Designing a minibinder against an Entamoeba DNA-binding domain protein

The starting design is a helical minibinder of 80 residues that sets its second and third helices against a largely helical site on the target. That target is a double-stranded DNA-binding domain containing protein from Entamoeba, or possibly one domain of it.

Target sequence: MNQQQIQQYKEEQRRQQEEQRQQIIDSVLEPEAKERLASIALVKPEKARQVGDMILMMCQRGQMTGKINEGGLISMIDQINENKTETKVTLMHKGDDDLDDINIDDL

Starting design: SPYAPLAGMSLDEMIAELRRRGLDIPADFIERLREYLRRNPGEVSARRFRETIELAEEIPDYPPSHVALMRAILERFRPP

Structure prediction before any mutation:
Amino acid sequence: MNQQQIQQYKEEQRRQQEEQRQQIIDSVLEPEAKERLASIALVKPEKARQVGDMILMMCQRGQMTGKINEGGLISMIDQINENKTETKVTLMHKGDDDLDDINIDDL
Amino acid sequence: SPYAPLAGMSLDEMIAELRRRGLDIPADFIERLREYLRRNPGEVSARRFRETIELAEEIPDYPPSHVALMRAILERFRPP
Repeated sequence: MNQQQIQQYKEEQRRQQEEQRQQIIDSVLEPEAKERLASIALVKPEKARQVGDMILMMCQRGQMTGKINEGGLISMIDQINENKTETKVTLMHKGDDDLDDINIDDL
Repeated sequence: SPYAPLAGMSLDEMIAELRRRGLDIPADFIERLREYLRRNPGEVSARRFRETIELAEEIPDYPPSHVALMRAILERFRPP
């Protein structure tokens, strides 16, 4: 018993998990990046979700060398927009963002 | 114009007035907007909020009613 109690339990667990997720994400963002992600979450909630998932994945893989600033966040958004696939751990410059851009200005 | 100024209204009054003007403002957007304002209670700057509105306006087919509500809020939080 019963479907209603199970539904309430799942909703509360989901809410707690979302709060914990957001606390972790906020802890690795510098203030300007945090504000940028909040703006994206208001306007493009699916994009904000994707970026948040990428940040959490980087944390789990030990790929964080400090807090993420606004420029880093923008770069992650650009990567999602262009590929829609998660970048593998290939560092070879082969047909992904770096080679096709040829833009040296560092955007 | 359905986007005439809403100055002097609370958030709930702004939402009700925009709906009275025929603009559809979904509950999920209102919930995200309240969360945004909660997370930035004392440091929401007019500049950052204006940048958020600009982000929305760059999206094709973004709902004009969401922009109207955000612009009404921006007027309330004008910089000194």

The binder's Phe29, Leu33 and Tyr36 gather around target Leu42, while its Leu55, Ala56 and Tyr62 meet target Val43. Binder Arg32 hydrogen bonds to the target backbone at Ala41 and Leu42, near the end of a helix. All structures and changes in binding described here are predictions, not measurements. Substitutions are always in the binder and are made on the parent sequence, meaning the best design so far.

Q: Binder Phe49 only grazes target Leu42, and binder Glu54, also on helix 3, has no steady partner. What does F49A/E54R do?

A: Predicted binding is essentially unchanged, and the parent sequence stays. Neither new residue holds a target contact, and binder Leu55 leaves target Ile40. Both substituted positions seem peripheral to the interface.

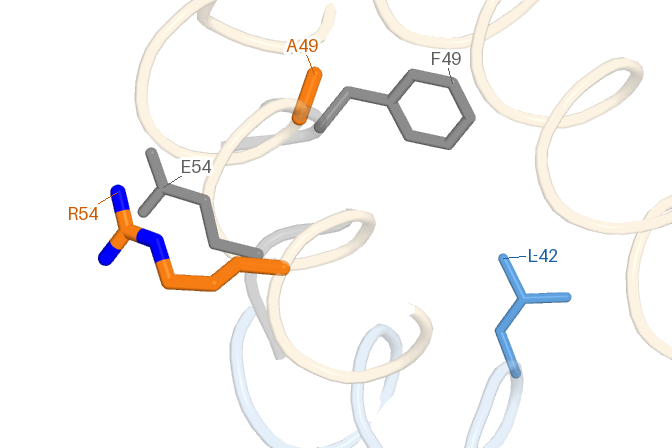
F49A/E54R near target Leu42, with old side chains in gray, new ones in orange and target residues in blue. Dashes in these pictures mark polar contacts in a single prediction; only those that persist from model to model count as bonds in the text.

Q: On binder helix 3, Arg48 forms salt bridges with target Glu32, Glu35 and Glu70, and Thr52 hydrogen bonds to target Ser39. How does R48F/T52V fare?

A: Predicted affinity increases, and this design becomes the parent sequence. Phe48 lies against target Glu35, Ala38, Ser39 and Leu42, and Val52 against target Ser39, Leu42 and Val43. Binder Ser45 and Arg47 take over as polar partners of target Glu35. Burying nonpolar surface probably repays the loss of salt bridges that compete with water, though the credit cannot be divided between the substitutions.

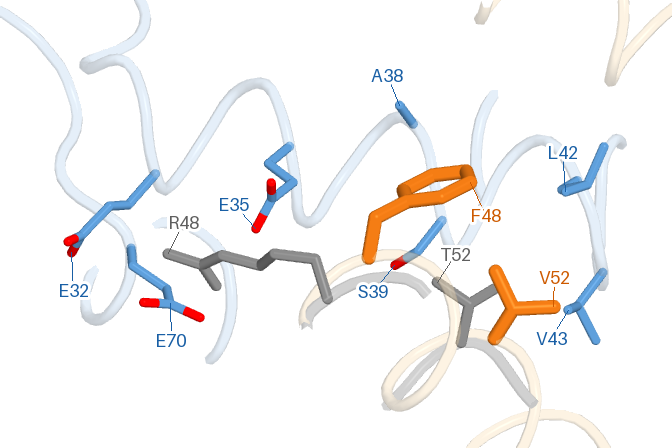
R48F/T52V with target Glu32, Glu35, Ala38, Ser39, Leu42, Val43 and Glu70.

Q: Leu33 on binder helix 2 touches target Leu42, and Leu55 on helix 3 now rests on target Ser39, Ile40 and Val43. What follows from L33F/L55Y?

A: This is a far poorer predicted binder and is set aside. Phe33 still meets target Leu42, and Tyr55 keeps target Ile40 and Val43 but not Ser39. Binder Arg32 also loses its packing against target Leu42. The rings may fit less well than leucine, but these modest changes hardly explain so large a drop.

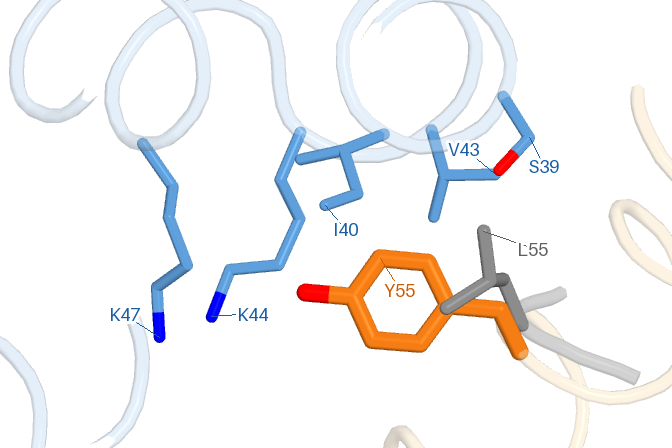
L55Y beside target Ser39, Ile40, Val43, Lys44 and Lys47.

Q: R39H/L55P changes the same binder Leu55, along with Arg39 on helix 2, which brushes target Gln22 and Asp26. What happens?

A: Predicted binding is much weaker, and the design cannot be placed reliably on the target. Proline lacks the backbone NH that a helix needs, so distortion of helix 3 is a likely cause, although His39 may contribute.

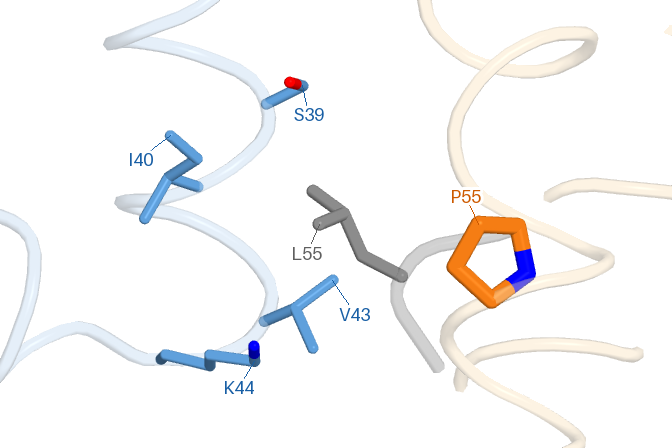
L55P laid onto the parent's pose, with target Ser39, Ile40, Val43 and Lys44.

Q: Binder Tyr62 sits in a loop and shares target Val43 with binder Leu55. What is the effect of L55M/Y62F?

A: The pair is predicted to impair binding and is not kept. Both new residues touch what the old ones did, while binder Arg32 no longer rests on target Leu42. The contacts explain little here; methionine's greater flexibility could carry a cost, as could the missing tyrosine hydroxyl.

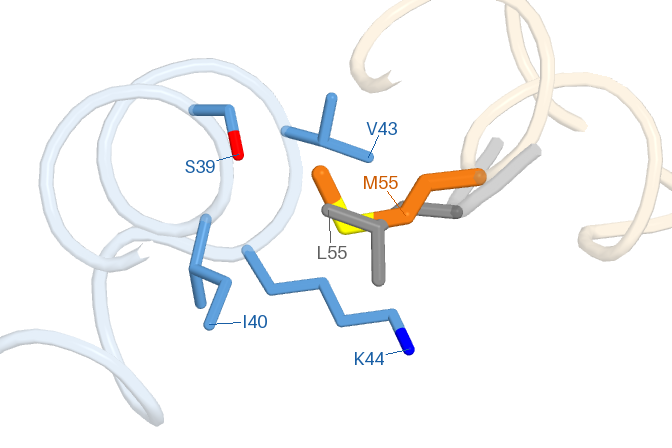
L55M next to target Ser39, Ile40, Val43 and Lys44.

Q: Arg32 on binder helix 2 bonds to the target backbone and touches target Leu42 and Pro45. Binder Val52 sits among target Ser39, Leu42 and Val43. How does R32E/V52L compare with the parent?

A: Predicted affinity decreases sharply, and no dependable pose emerges. Glutamate cannot donate hydrogen bonds to backbone carbonyls, and its charge is ill suited to a helix's C-terminal end. Leucine may also crowd the space that valine fills. Either could be responsible.

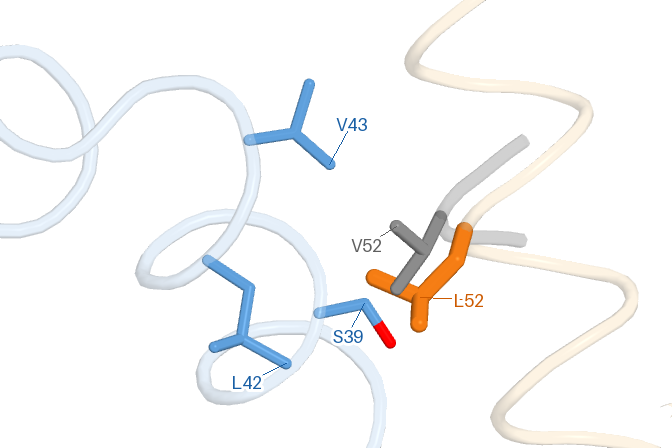
V52L with target Ser39, Leu42 and Val43.

Q: Phe29 on binder helix 2 contacts target Leu42, and binder Phe48 spans target Glu35, Ala38, Ser39 and Leu42. What comes of F29D/F48Y?

A: The modelled interface deteriorates greatly. Asp29 scarcely reaches target Leu42, and Tyr48 loses that residue while keeping its other partners. A charge beside a nonpolar patch is plausibly costly, and the added hydroxyl may displace the ring.

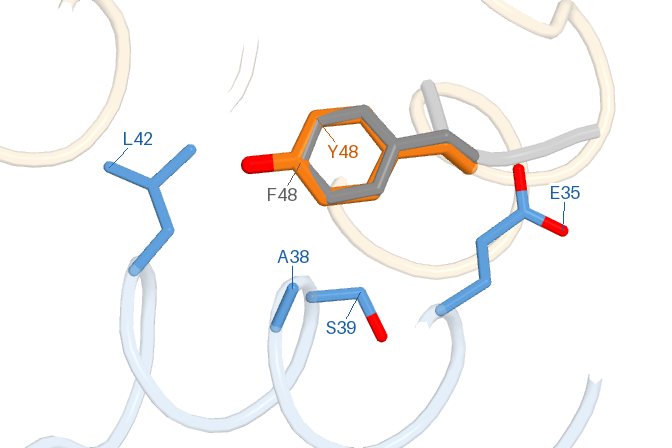
F48Y alongside target Glu35, Ala38, Ser39 and Leu42.

Q: Binder Val52 touches target Ser39, Leu42 and Val43, and Ile59, in a binder loop, leans on target Lys44. What does V52T/I59D do?

A: Predicted binding is weaker, so the parent stands. Thr52 regains the hydrogen bond to target Ser39 but gives up target Val43, and Asp59 forms no lasting salt bridge with target Lys44. Nonpolar packing appears to be worth more than polar groups at one or both positions.

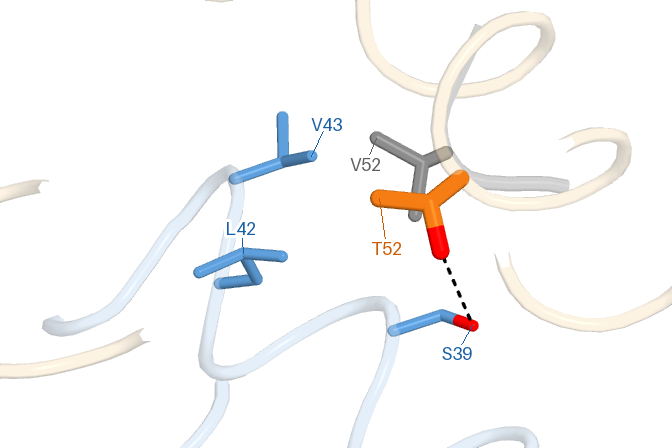
V52T near target Ser39, Leu42 and Val43.

Q: F48Q/I59F replaces the binder ring that stretches from target Glu35 to Leu42, and the isoleucine on target Lys44. What is the result?

A: The design is a poorer predicted binder. Gln48 retains only target Glu35. Phe59 reaches target Val43 as well as Lys44, and binder Tyr62 gains a hydrogen bond to the backbone of target Val43. These gains apparently fail to offset the packing lost at position 48.

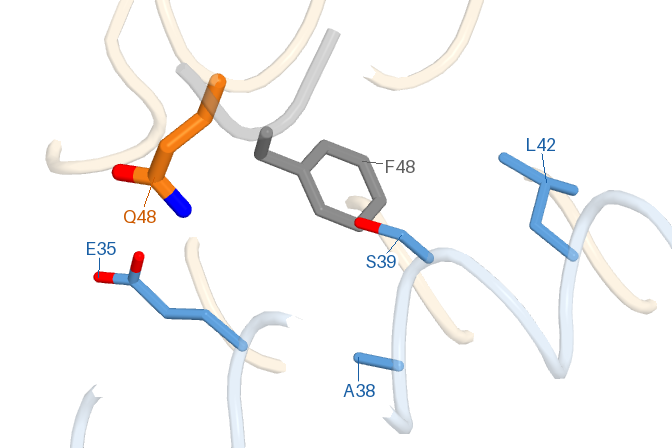
F48Q with target Glu35, Ala38, Ser39 and Leu42.

Q: Glu51 on binder helix 3 hydrogen bonds to target Ser39 and lies near target Glu35 and Glu70. Binder Phe29 rests on target Leu42. How does F29I/E51L fare?

A: The modelled interface improves, and both substitutions join R48F/T52V in the parent sequence. Leu51 lies against target Arg36 and Ser39. Ile29 only skims target Leu42, which binder His66 now contacts. Relief of repulsion between acidic side chains is a plausible reason, though E51L is not tested alone.

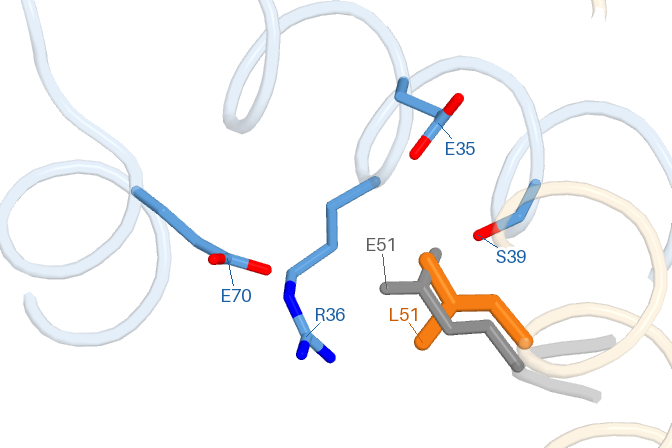
E51L among target Glu35, Arg36, Ser39 and Glu70.

Q: Ala16 on binder helix 1 has no steady target contact, while binder Phe48 still covers target Glu35, Ala38, Ser39 and Leu42. What about A16R/F48L?

A: Predicted affinity is about the same, and the parent is retained. Arg16 finds no partner, and Leu48 keeps target Ala38, Ser39 and Leu42. Leucine seems able to do much of the ring's nonpolar work.

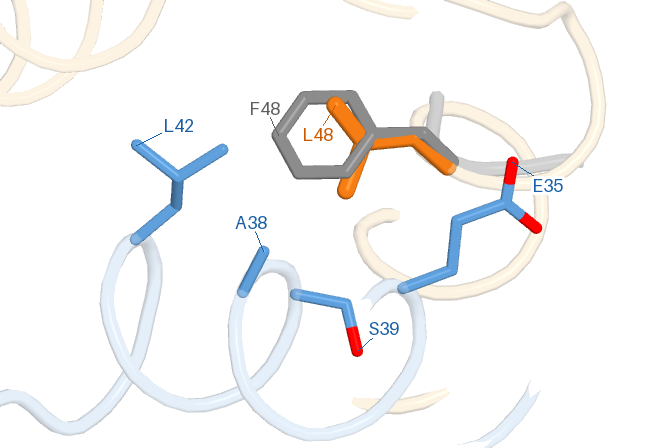
F48L beside target Glu35, Ala38, Ser39 and Leu42.

Q: Binder Val52 nestles against target Ser39, Leu42 and Val43, and binder Ala56, a turn further on, just reaches target Val43. What follows from V52A/A56K?

A: Predicted binding is far weaker, and the binder shifts on the target. Ala52 makes only glancing contact, Lys56 holds none, and binder Leu33 and His66 leave target Leu42, although new polar contacts form elsewhere. Alanine probably underfills the site, and lysine may be hard to accommodate beside target Val43.

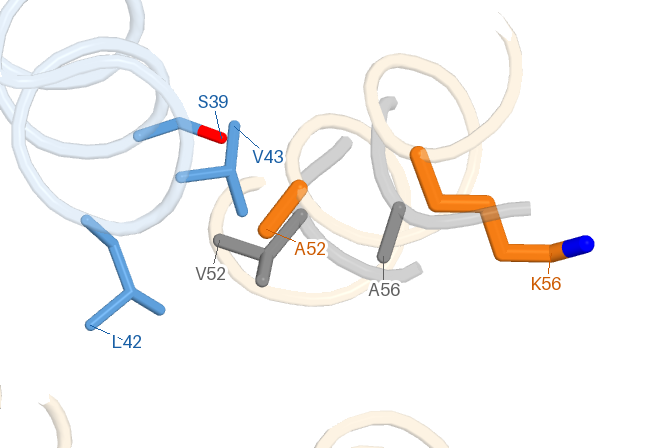
V52A/A56K with target Ser39, Leu42 and Val43, the old binder laid onto the new pose.

Q: Arg47 on binder helix 3 forms salt bridges with target Glu35 and Glu70 and lies close to target Arg36. Asp24, in a binder loop, has no steady target contact. What does D24I/R47S do?

A: It is predicted to impair binding severely. Ser47 hydrogen bonds to target Glu35, but the salt bridges are gone, and Ile24 stays off the target. Lost charge pairing is the likelier cause, though Ile24 could affect the binder's own fold.

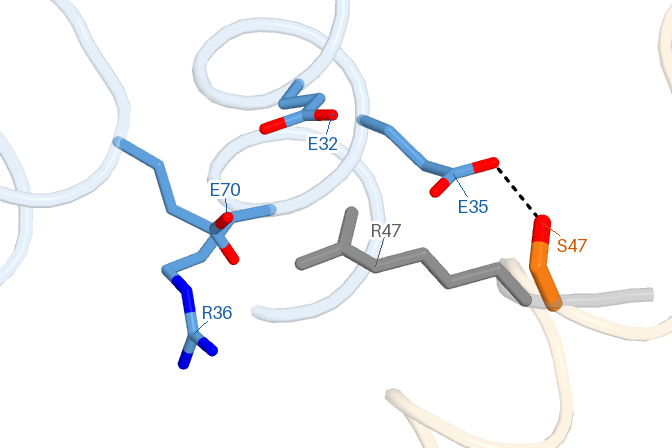
R47S with target Glu32, Glu35, Arg36 and Glu70.

Q: F48D/A56L alters binder Phe48, on target Glu35, Ala38, Ser39 and Leu42, and binder Ala56, at the edge of target Val43. What happens?

A: Predicted affinity decreases steeply, leaving no trustworthy pose. Aspartate would bring negative charge near target Glu35 and strip away nonpolar cover, which may be explanation enough. The added bulk of Leu56 could also matter.

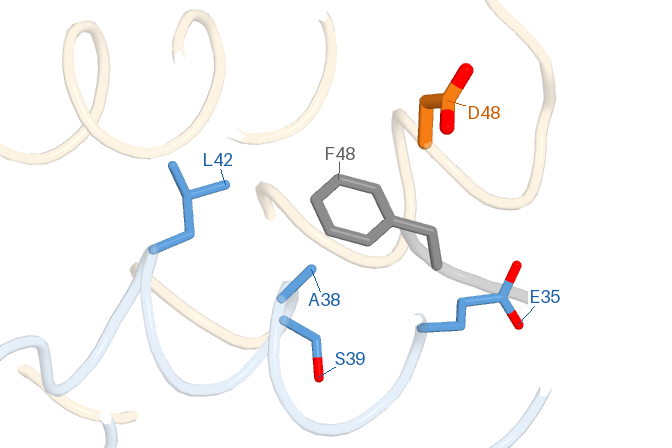
F48D laid onto the parent's pose, with target Glu35, Ala38, Ser39 and Leu42.

Q: Arg38 on binder helix 2 forms a salt bridge with target Glu19, and binder Phe48 lies along the target helix from Glu35 to Leu42. How does R38A/F48L compare?

A: The modelled interface deteriorates. Ala38 has no partner, Leu48 touches only target Ala38 and Ser39, and binder His66 loses target Leu42. Since F48L is tolerated alongside A16R, suspicion falls on the missing salt bridge, but reduced cover of target Leu42 may share the blame.

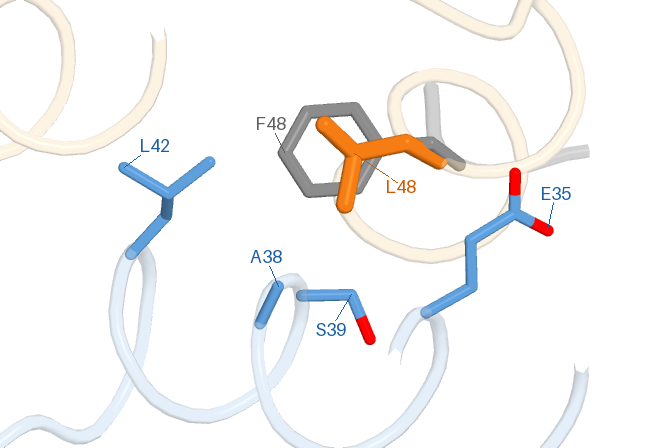
F48L near target Glu35, Ala38, Ser39 and Leu42.

Q: Binder Arg32 hydrogen bonds to the backbone of target Leu42 and touches target Pro45. Ser45, in a binder loop, hydrogen bonds to target Glu35. What is the effect of R32L/S45R?

A: This is a much poorer predicted binder, with no reliable placement. Leucine, like glutamate earlier, cannot supply arginine's hydrogen bond, which suggests that the bond matters. Both designs carry a second substitution, however, and Arg45 may itself be too large for its site.

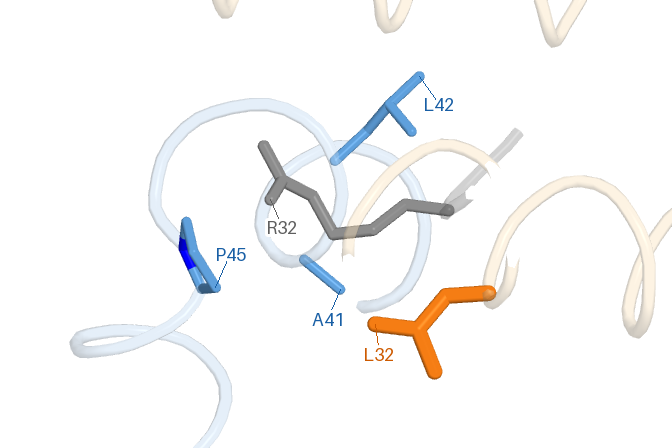
R32L laid onto the parent's pose, with target Ala41, Leu42 and Pro45.

The best design overall carries F29I/R48F/E51L/T52V. It is a far better predicted binder than the starting design, and its interface is modelled with confidence.

Final design: SPYAPLAGMSLDEMIAELRRRGLDIPADIIERLREYLRRNPGEVSARFFRLVIELAEEIPDYPPSHVALMRAILERFRPP

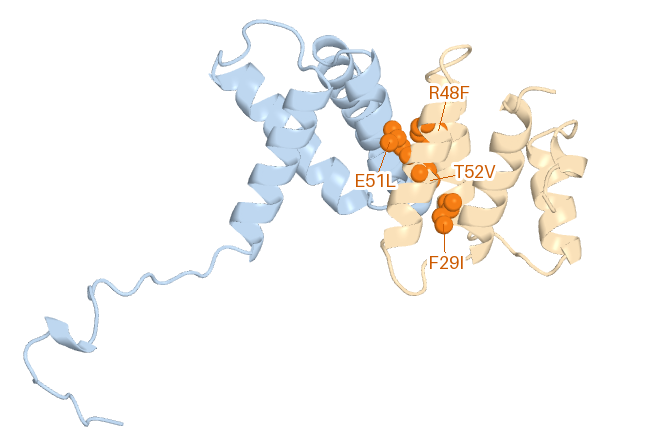
The whole final complex, with the target in pale blue, the binder in pale orange and the side chains of F29I/R48F/E51L/T52V as orange spheres.

The predictions favor a nonpolar face on binder helix 3 that covers target Ala38, Ser39, Leu42 and Val43. That means phenylalanine at 48 (leucine can serve in some contexts), leucine at 51, valine at 52 and leucine at 55, supported by binder Leu33, Ile59 and Tyr62. Around this face they favor matched polar partners: binder Arg32 for the backbone at the end of the target helix, binder Arg47 for target Glu35 and Glu70, and probably binder Arg38 for target Glu19.

Because the substitutions come in pairs, each preference is an inference. With that caution, the predictions favor avoiding acidic residues at binder positions 29, 32, 48, 51 and 59, polar groups at 48, a change of size at 52, long side chains at 56 and proline within helix 3.